# A nanobody against an HPt domain-containing protein

The target is an HPt domain-containing protein from a Crocinitomicaceae bacterium.

Target sequence: MMQGNTSLVDDLVVHFVNHTPQLIDRFEVSLNAGDWNALFGATQRLMSSFRLLQQTEAIDLLNALNEQQVQIMTVTERSQLCQQLRVAVEEFA

Starting nanobody, numbered sequentially along the chain: QVQLVESGGGLVQAGGSLRLSCAASGFTDPILFMYWYRQAPGKEREWVAAILVAFGSTEYADSVKGRFTISRDNAKNTVYLQMNSLKPEDTAVYYCYVKSSGGYWGQGTQVTVSA

Computed backbone of the complex, before any changes:
């Protein structure tokens, strides 16, 4: 009949879909500030959310970030990256 | 070590097409962005197209929108520029640029579009 706690999983998914945009906003602030330590923390929170949402492209992008890349990233590249993360949340919802 | 090898340039009549390739090898860090730039004689190098690798999303300079398409091989680390409806003002040396743990430039391939 039921395959475990699918209703609880659905509730958790709805919660993460509703709150992941705020996590992306905080990630973007850290990215624009060039603050690698803050960005790393924001990345880990986003990673947890995108794993639950099974958004492989977003996970791959977040795993690819390192301090050197962030330091050379342009304003346009930062904006495009953040927009794609937002699209990944919208596509799940 | 890191290598970027462009190919596919040449001489073509206006209205024609070319497909450029950039093969990337030797990268140990993930690649975030792959780009095409071009530099016409006496001008500064200008951006043409970009691809955000993880998502496959693309952006283009206004001067090439609708005519050029950047894409990436599923086997990864090769980027293409399909150039259609070529104009004489597209004449330039085209450079591959890859962002990973740093920025890396190819040596360039010449594209010449005759009237």
């Amino acid at each position: 009949m039921m395959q475990g706690n699918t209703s609880l999983v659905d509730d958790l998914v709805v919660h993460f879909v509703n709150h992941t945009p705020q996590l992306i906003d905080r990630f973007e602030v850290s990215l624009n500030a060039g603050d690698w330590n803050a960005l790393f923390g924001a990345t880990q929170r986003l990673m947890s959310s995108f794993r639950l949402l099974q958004q492989t492209e977003a996970i791959d992008l977040l795993n690819a970030l390192n301090e050197q890349q962030v330091q050379i990233m342009t304003v346009t590249e930062r904006s495009q990256l953040c927009q794609q993360l937002r699209v990944a949340v919208e596509e799940f919802a | 070590q890191v290598q970027l090898v462009e190919s596919g340039g040449g001489l073509v009549q206006a209205g024609g097409s070319l497909r450029l390739s950039c093969a990337a090898s030797g990268f140990t860090d993930p690649i975030l962005f792959m780009y095409w730039y071009r530099q016409a004689p006496g001008k500064e190098r200008e951006w043409v197209a970009a691809i955000l690798v993880a998502f496959g999303s693309t952006e283009y300079a206004d001067s090439v929108k609708g005519r050029f398409t950047i894409s990436r091989d599923n086997a990864k680390n090769t980027v293409y520029l399909q150039m259609n409806s070529l104009k004489p003002e597209d004449t330039a040396v085209y450079y591959c640029y890859v962002k990973s743990s740093g920025g890396y430039w190819g040596q360039g391939t010449q594209v010449t579009v005759s009237a």

All structures and outcomes here are computed rather than measured, and each effect reflects how a prediction rates the interface.

## CDR1 and CDR2 on the target's helices

The first design changes the binder's F to H at position 33, L to N at position 52 and A to R at position 54. F33 lies against target E77, L52 against target L61 and Q84, and A54 against target D60 and L61. The predicted effect is negative, and no reliable binding arrangement emerges. Three nonpolar side chains turn polar at once, which probably weakens packing, though their shares cannot be separated. The starting sequence remains the working design, the best so far.

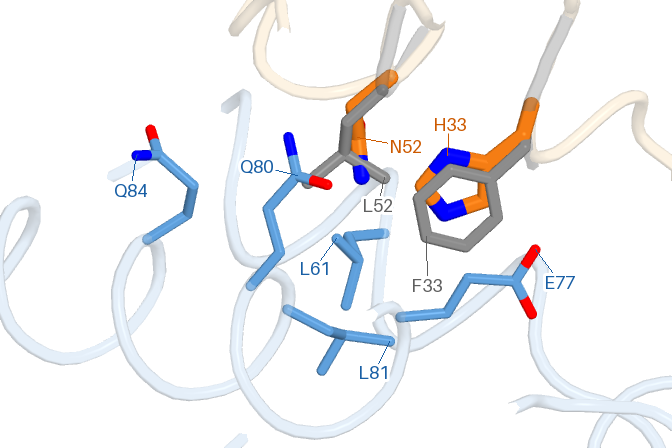
L to N at position 52 and F to H at position 33, overlaid on the earlier pose, with old side chains gray, new ones orange and target L61, E77, Q80, L81 and Q84 blue. Here and below, any dashes link polar atoms that lie close in one sampled model; the text follows the consensus of the predictions, so the two can differ.

Next comes L to I at position 32 in CDR1, where the leucine touches target Q69. This is expected to help, and the mutation enters the working design. I32 reaches target A64, L65 and M73 as well as Q69, although binder L52 loses target L61. Isoleucine branches closer to the backbone than leucine, a shape that seems to fit this largely nonpolar patch better.

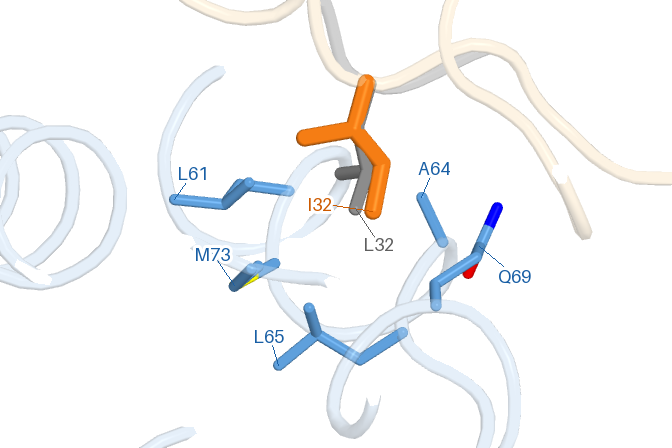
L to I at position 32, with target L61, A64, L65, Q69 and M73.

Three mutations follow: I to N at position 32, F to V at position 33 and A to L at position 54. The old residues rest, respectively, on the target patch around L65, on E77, and on D60 and L61. The design comes out far behind in the prediction, with no dependable placement. A polar group on the patch, a missing ring or crowding at 54 could each contribute.

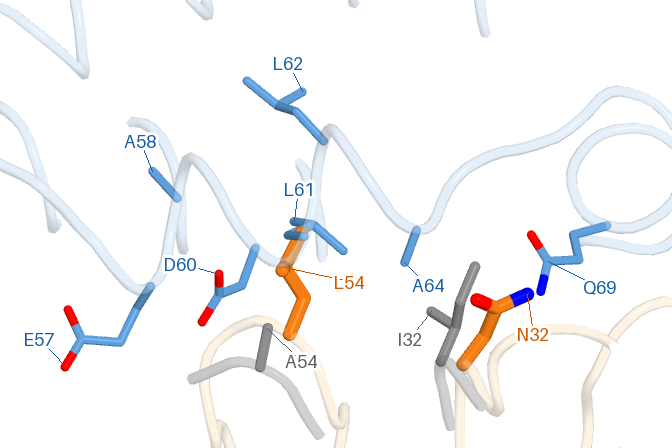
I to N at position 32 and A to L at position 54, overlaid on the earlier pose near target D60, L61, A64 and Q69.

## Around the target's E77 and A64

This design takes D to F at position 29, Y to H at position 35 and K to R at position 99. D29 only grazes target N66, Q68 and Q69, while Y35 hydrogen-bonds to target E77. K99, in CDR3, forms a salt bridge with E77 and a hydrogen bond to the backbone of target I72.

The predicted effect is positive, and all three are carried forward. F29 settles against Q69, and H35 preserves the hydrogen bond. R99 keeps the salt bridge and trades the backbone bond for packing on target I72 and T74. Binder F33 gains target Q80, while binder S101 loses target Q68. Broader packing with E77 still paired may explain the gain, but no single mutation can claim it.

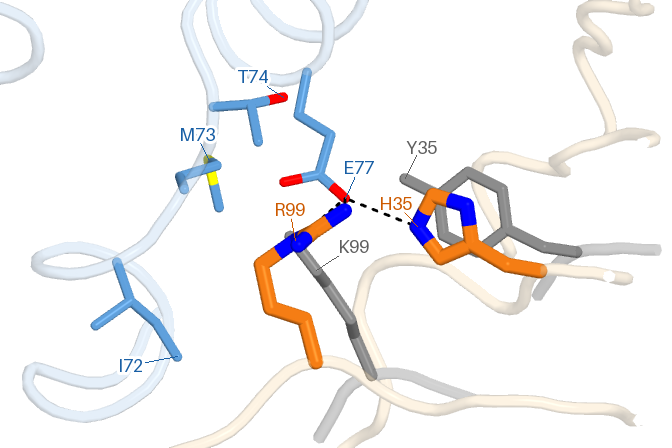
K to R at position 99 and Y to H at position 35, with target I72, M73, T74 and E77.

The binder's P30 sits against target A64. Changing P to K at position 30 is expected to hurt. Lysine still touches A64, binder F29 gains target N66, and binder S57 gains a backbone hydrogen bond with target Q80. These contacts do not explain the setback, and proline stays.

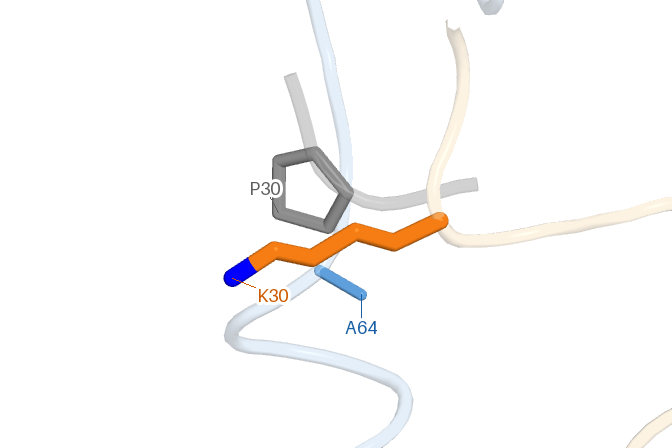
P to K at position 30, beside target A64.

Another design combines H to Y at position 35, A to R at position 54 and R to M at position 99. H35 and R99 both engage target E77, and A54 lies on target D60 and L61. The predicted effect is strongly negative, leaving the binder's position uncertain. Tyrosine has already bonded to E77, so the likelier causes are methionine's inability to form a salt bridge and arginine's bulk at 54.

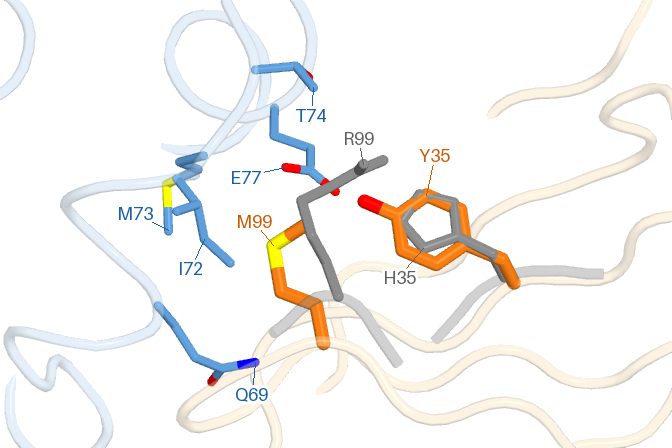
R to M at position 99 and H to Y at position 35, overlaid on the earlier pose near target I72, T74 and E77.

On its own, H to E at position 35 replaces a hydrogen-bond partner of target E77. It is expected to hurt greatly, and no trustworthy complex is found. Tyrosine and histidine can both donate a hydrogen bond, whereas a charged glutamate cannot and probably repels E77.

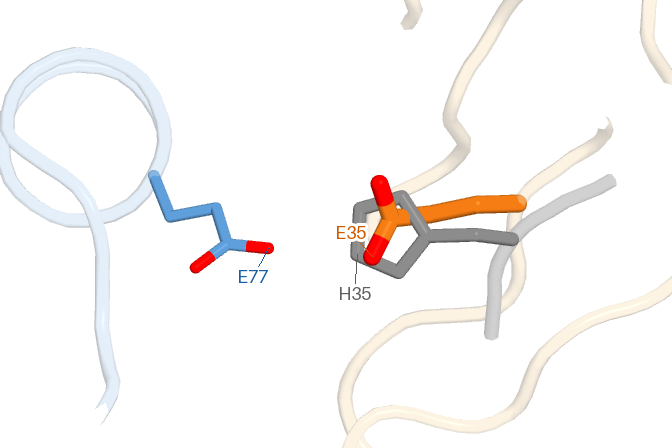
H to E at position 35, with target E77.

The mutation F to K at position 33 replaces the ring lying across target E77 and Q80. This comes out well behind in the prediction, without a settled pose. A positive charge near E77 might look attractive, but the site seems to need a broad nonpolar face more.

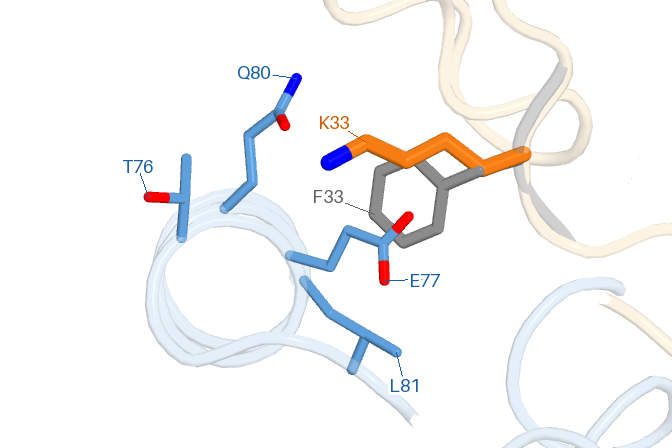
F to K at position 33, overlaid on the earlier pose near target T76, E77, Q80 and L81.

Now the binder receives S to Y at position 57, R to G at position 99 and S to R at position 101. S57 touches target Q84, R99 holds target I72, T74 and E77, and S101 only brushes I72. The predicted effect is sharply negative, and the docking is unresolved. Glycine removes the salt bridge, a plausible cause, though the two larger side chains may also interfere.

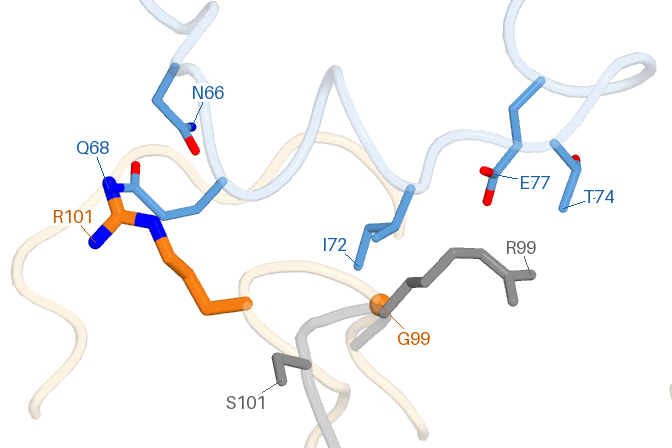
R to G at position 99 and S to R at position 101, overlaid on the earlier pose near target Q68, I72, T74 and E77.

## CDR1 and the base of CDR3

With P to A at position 30, the residue against target A64 changes again. The prediction is essentially unchanged, so the working design keeps proline. Alanine makes the same contact, suggesting that a compact side chain is enough here.

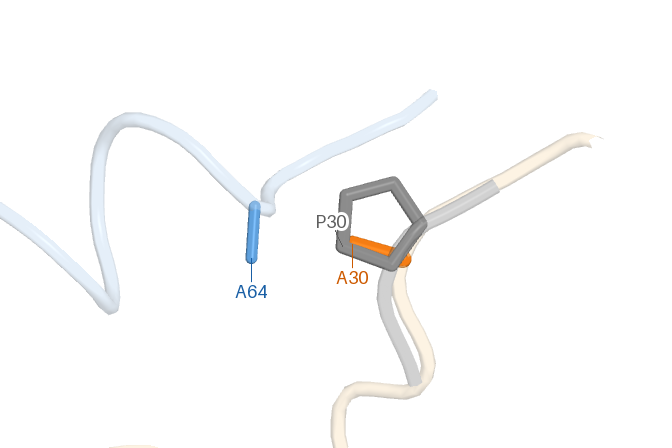
P to A at position 30, beside target A64.

The next design has F to D at position 29, I to L at position 32 and A to V at position 54. F29 touches target Q69, I32 covers the target patch around L65, and A54 meets target D60 and L61. Together they are expected to hurt badly, and the model cannot place the binder with confidence. Two mutations restore starting residues that made less contact, and valine may crowd the target helix.

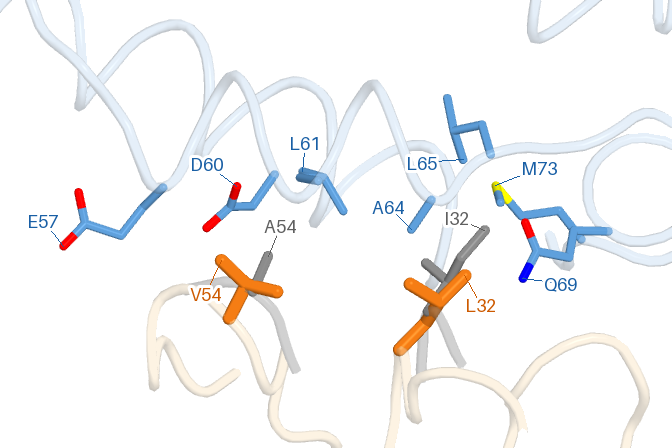
I to L at position 32 and A to V at position 54, with target D60, L61, A64, L65 and Q69.

Changing F to G at position 33 removes the side chain that meets target E77 and Q80. The design falls far behind in the prediction and has no convincing pose. Losing the ring probably leaves a gap at the interface and loosens CDR1.

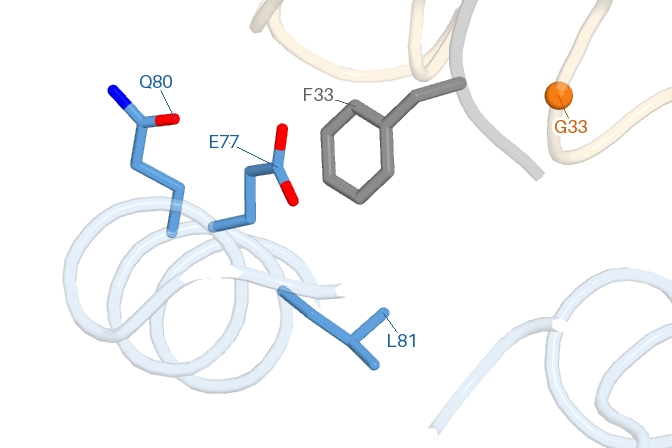
F to G at position 33, with target E77, Q80 and L81.

The binder's R99, which touches target I72 and T74 and pairs with E77, is changed alone by R to N at position 99. The predicted effect is strongly negative. N99 contacts I72 and hydrogen-bonds to its backbone, but loses T74 and E77. Binder S57 and S101 gain hydrogen bonds to target Q84 and Q68, while binder F29 and I32 lose target Q69 and M73, respectively. New hydrogen bonds apparently cannot replace the salt bridge and lost packing.

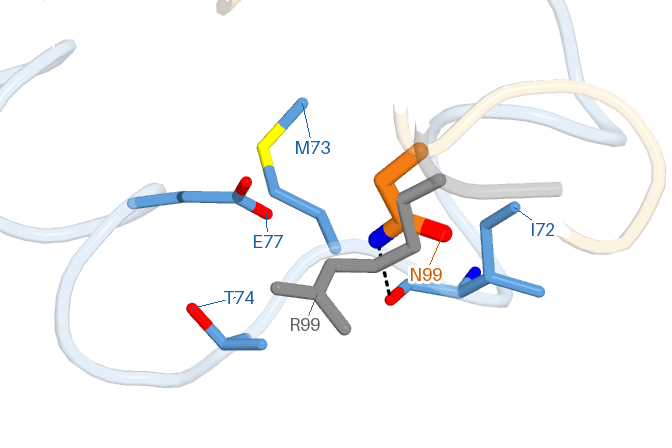
R to N at position 99, with target I72, M73, T74 and E77.

Back at the contact with target A64, the mutation is P to G at position 30. This is expected to hurt severely, and no reliable complex forms in the model. Alanine and lysine both retain the contact, so glycine's missing side chain, or its flexibility, is the likely problem.

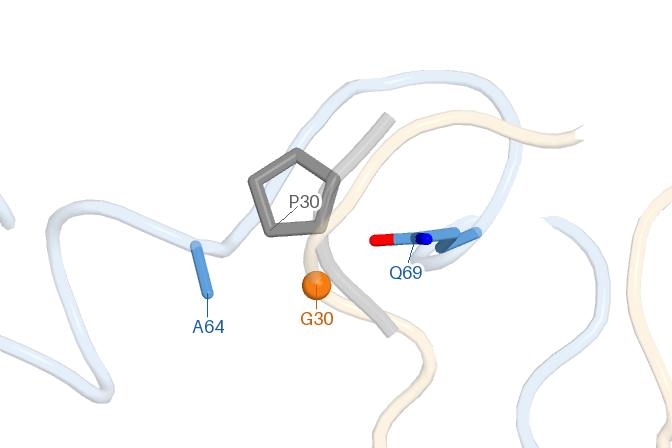
P to G at position 30, with target A64 and Q69.

## The CDR3 rim and the CDR1 face

Three neighbors in CDR3 change together: S to N at position 100, S to D at position 101 and G to R at position 102. Both serines skim target I72, and G102 has no consistent contact. The design comes out ahead in the prediction and becomes the working design. All three new residues graze I72, with N100 and D101 also brushing target Q68, and N100 target Q69. The firmer gain is in CDR1, where F29 adds target N66 and Q68. The benefit may therefore be indirect, through how the loops sit.

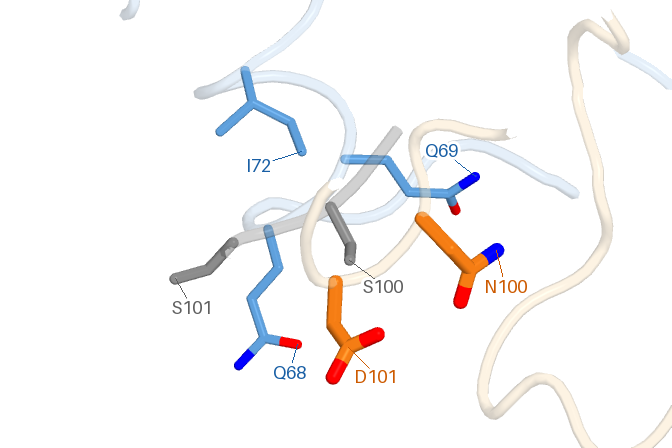
S to N at position 100 and S to D at position 101, with target Q68, Q69 and I72.

A further design makes E to H at position 59, D to L at position 101 and R to F at position 102. Binder E59 lightly touches target Q80, and the other two lie at the edge of target I72. The predicted effect is heavily negative, with no secure placement. Such faint contacts do not explain it, though nonpolar residues may suit this rim poorly.

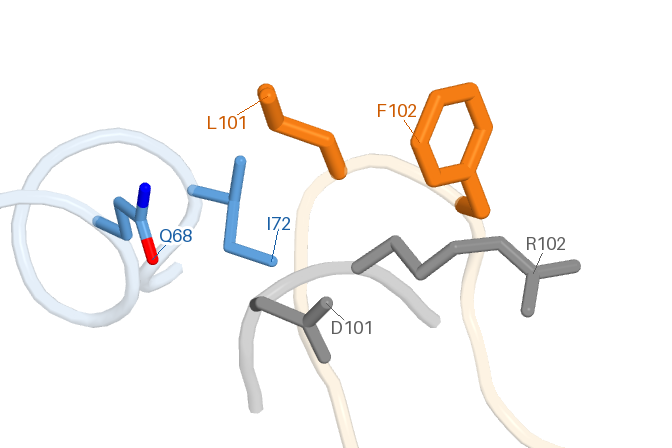
D to L at position 101 and R to F at position 102, overlaid on the earlier pose near target Q68 and I72.

Next are P to D at position 30, F to Y at position 33 and R to H at position 102. P30 touches target A64 and makes a backbone hydrogen bond with target Q69, F33 lies on target E77 and Q80, and R102 grazes target I72. The combination is expected to hurt greatly, and its pose is uncertain. Added polarity at either CDR1 contact could be responsible, but neither mutation is tested alone.

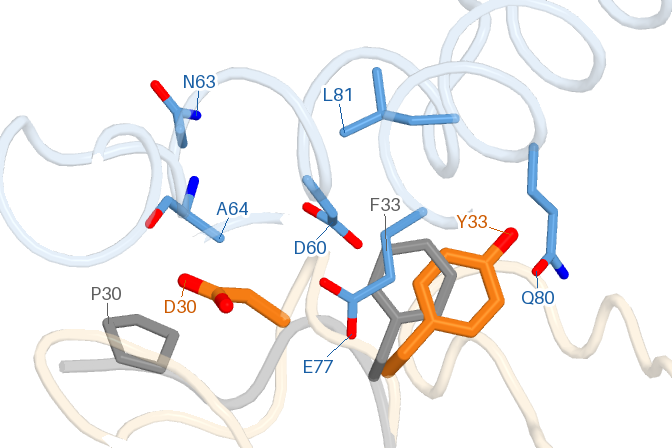
F to Y at position 33 and P to D at position 30, overlaid on the earlier pose near target D60, A64, E77 and Q80.

Taken alone, F to H at position 33 puts a different ring against target E77 and Q80. It lands far behind in the prediction, with no dependable arrangement. Aromatic character seems insufficient, since histidine is smaller and more polar than phenylalanine.

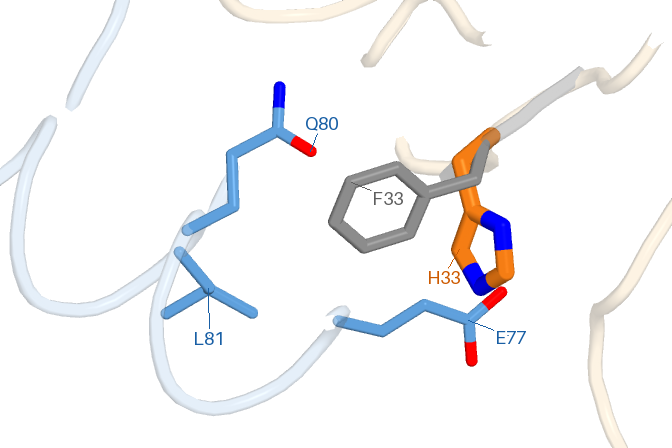
F to H at position 33, overlaid on the earlier pose near target E77, Q80 and L81.

## The whole interface

The best design carries F29, I32, H35, R99, N100, D101 and R102. It comes out far ahead of the start in the prediction, with a confidently modelled interface.

Final sequence: QVQLVESGGGLVQAGGSLRLSCAASGFTFPIIFMHWYRQAPGKEREWVAAILVAFGSTEYADSVKGRFTISRDNAKNTVYLQMNSLKPEDTAVYYCYVRNDRGYWGQGTQVTVSA

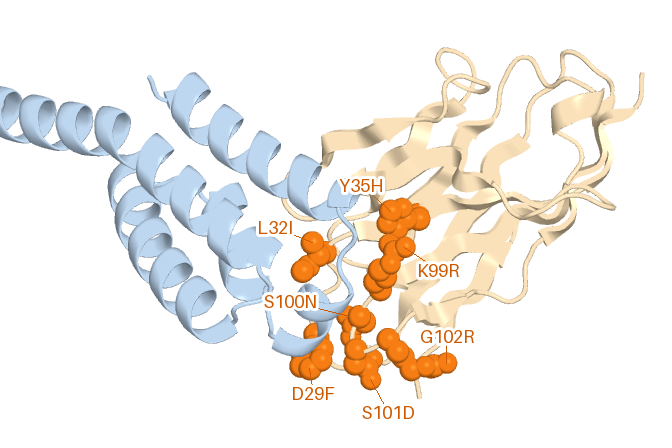
The final complex, with the target pale blue, the binder pale orange and side chains that differ from the start as orange spheres.

The predictions favor surrounding target E77 with a long, positive side chain at binder position 99, a hydrogen-bond donor at 35 and phenylalanine at 33. They also favor isoleucine at 32 against target A64, L65 and Q69, with proline or alanine at 30. Phenylalanine at 29 and polar residues at 100 to 102 accompany gains, though only in combinations.

In CDR2, binder L52 and S57 meet target Q84, and A54 lies on target D60 and L61. Binder F55, never varied, spans target E57, A58, L61, Q84 and L85. Every design that enlarges position 54 fares worse, but always with other mutations present.

The predictions argue most clearly against an acid at 35, losing the positive charge at 99, glycine or lysine at 30, and replacing the phenylalanine at 33.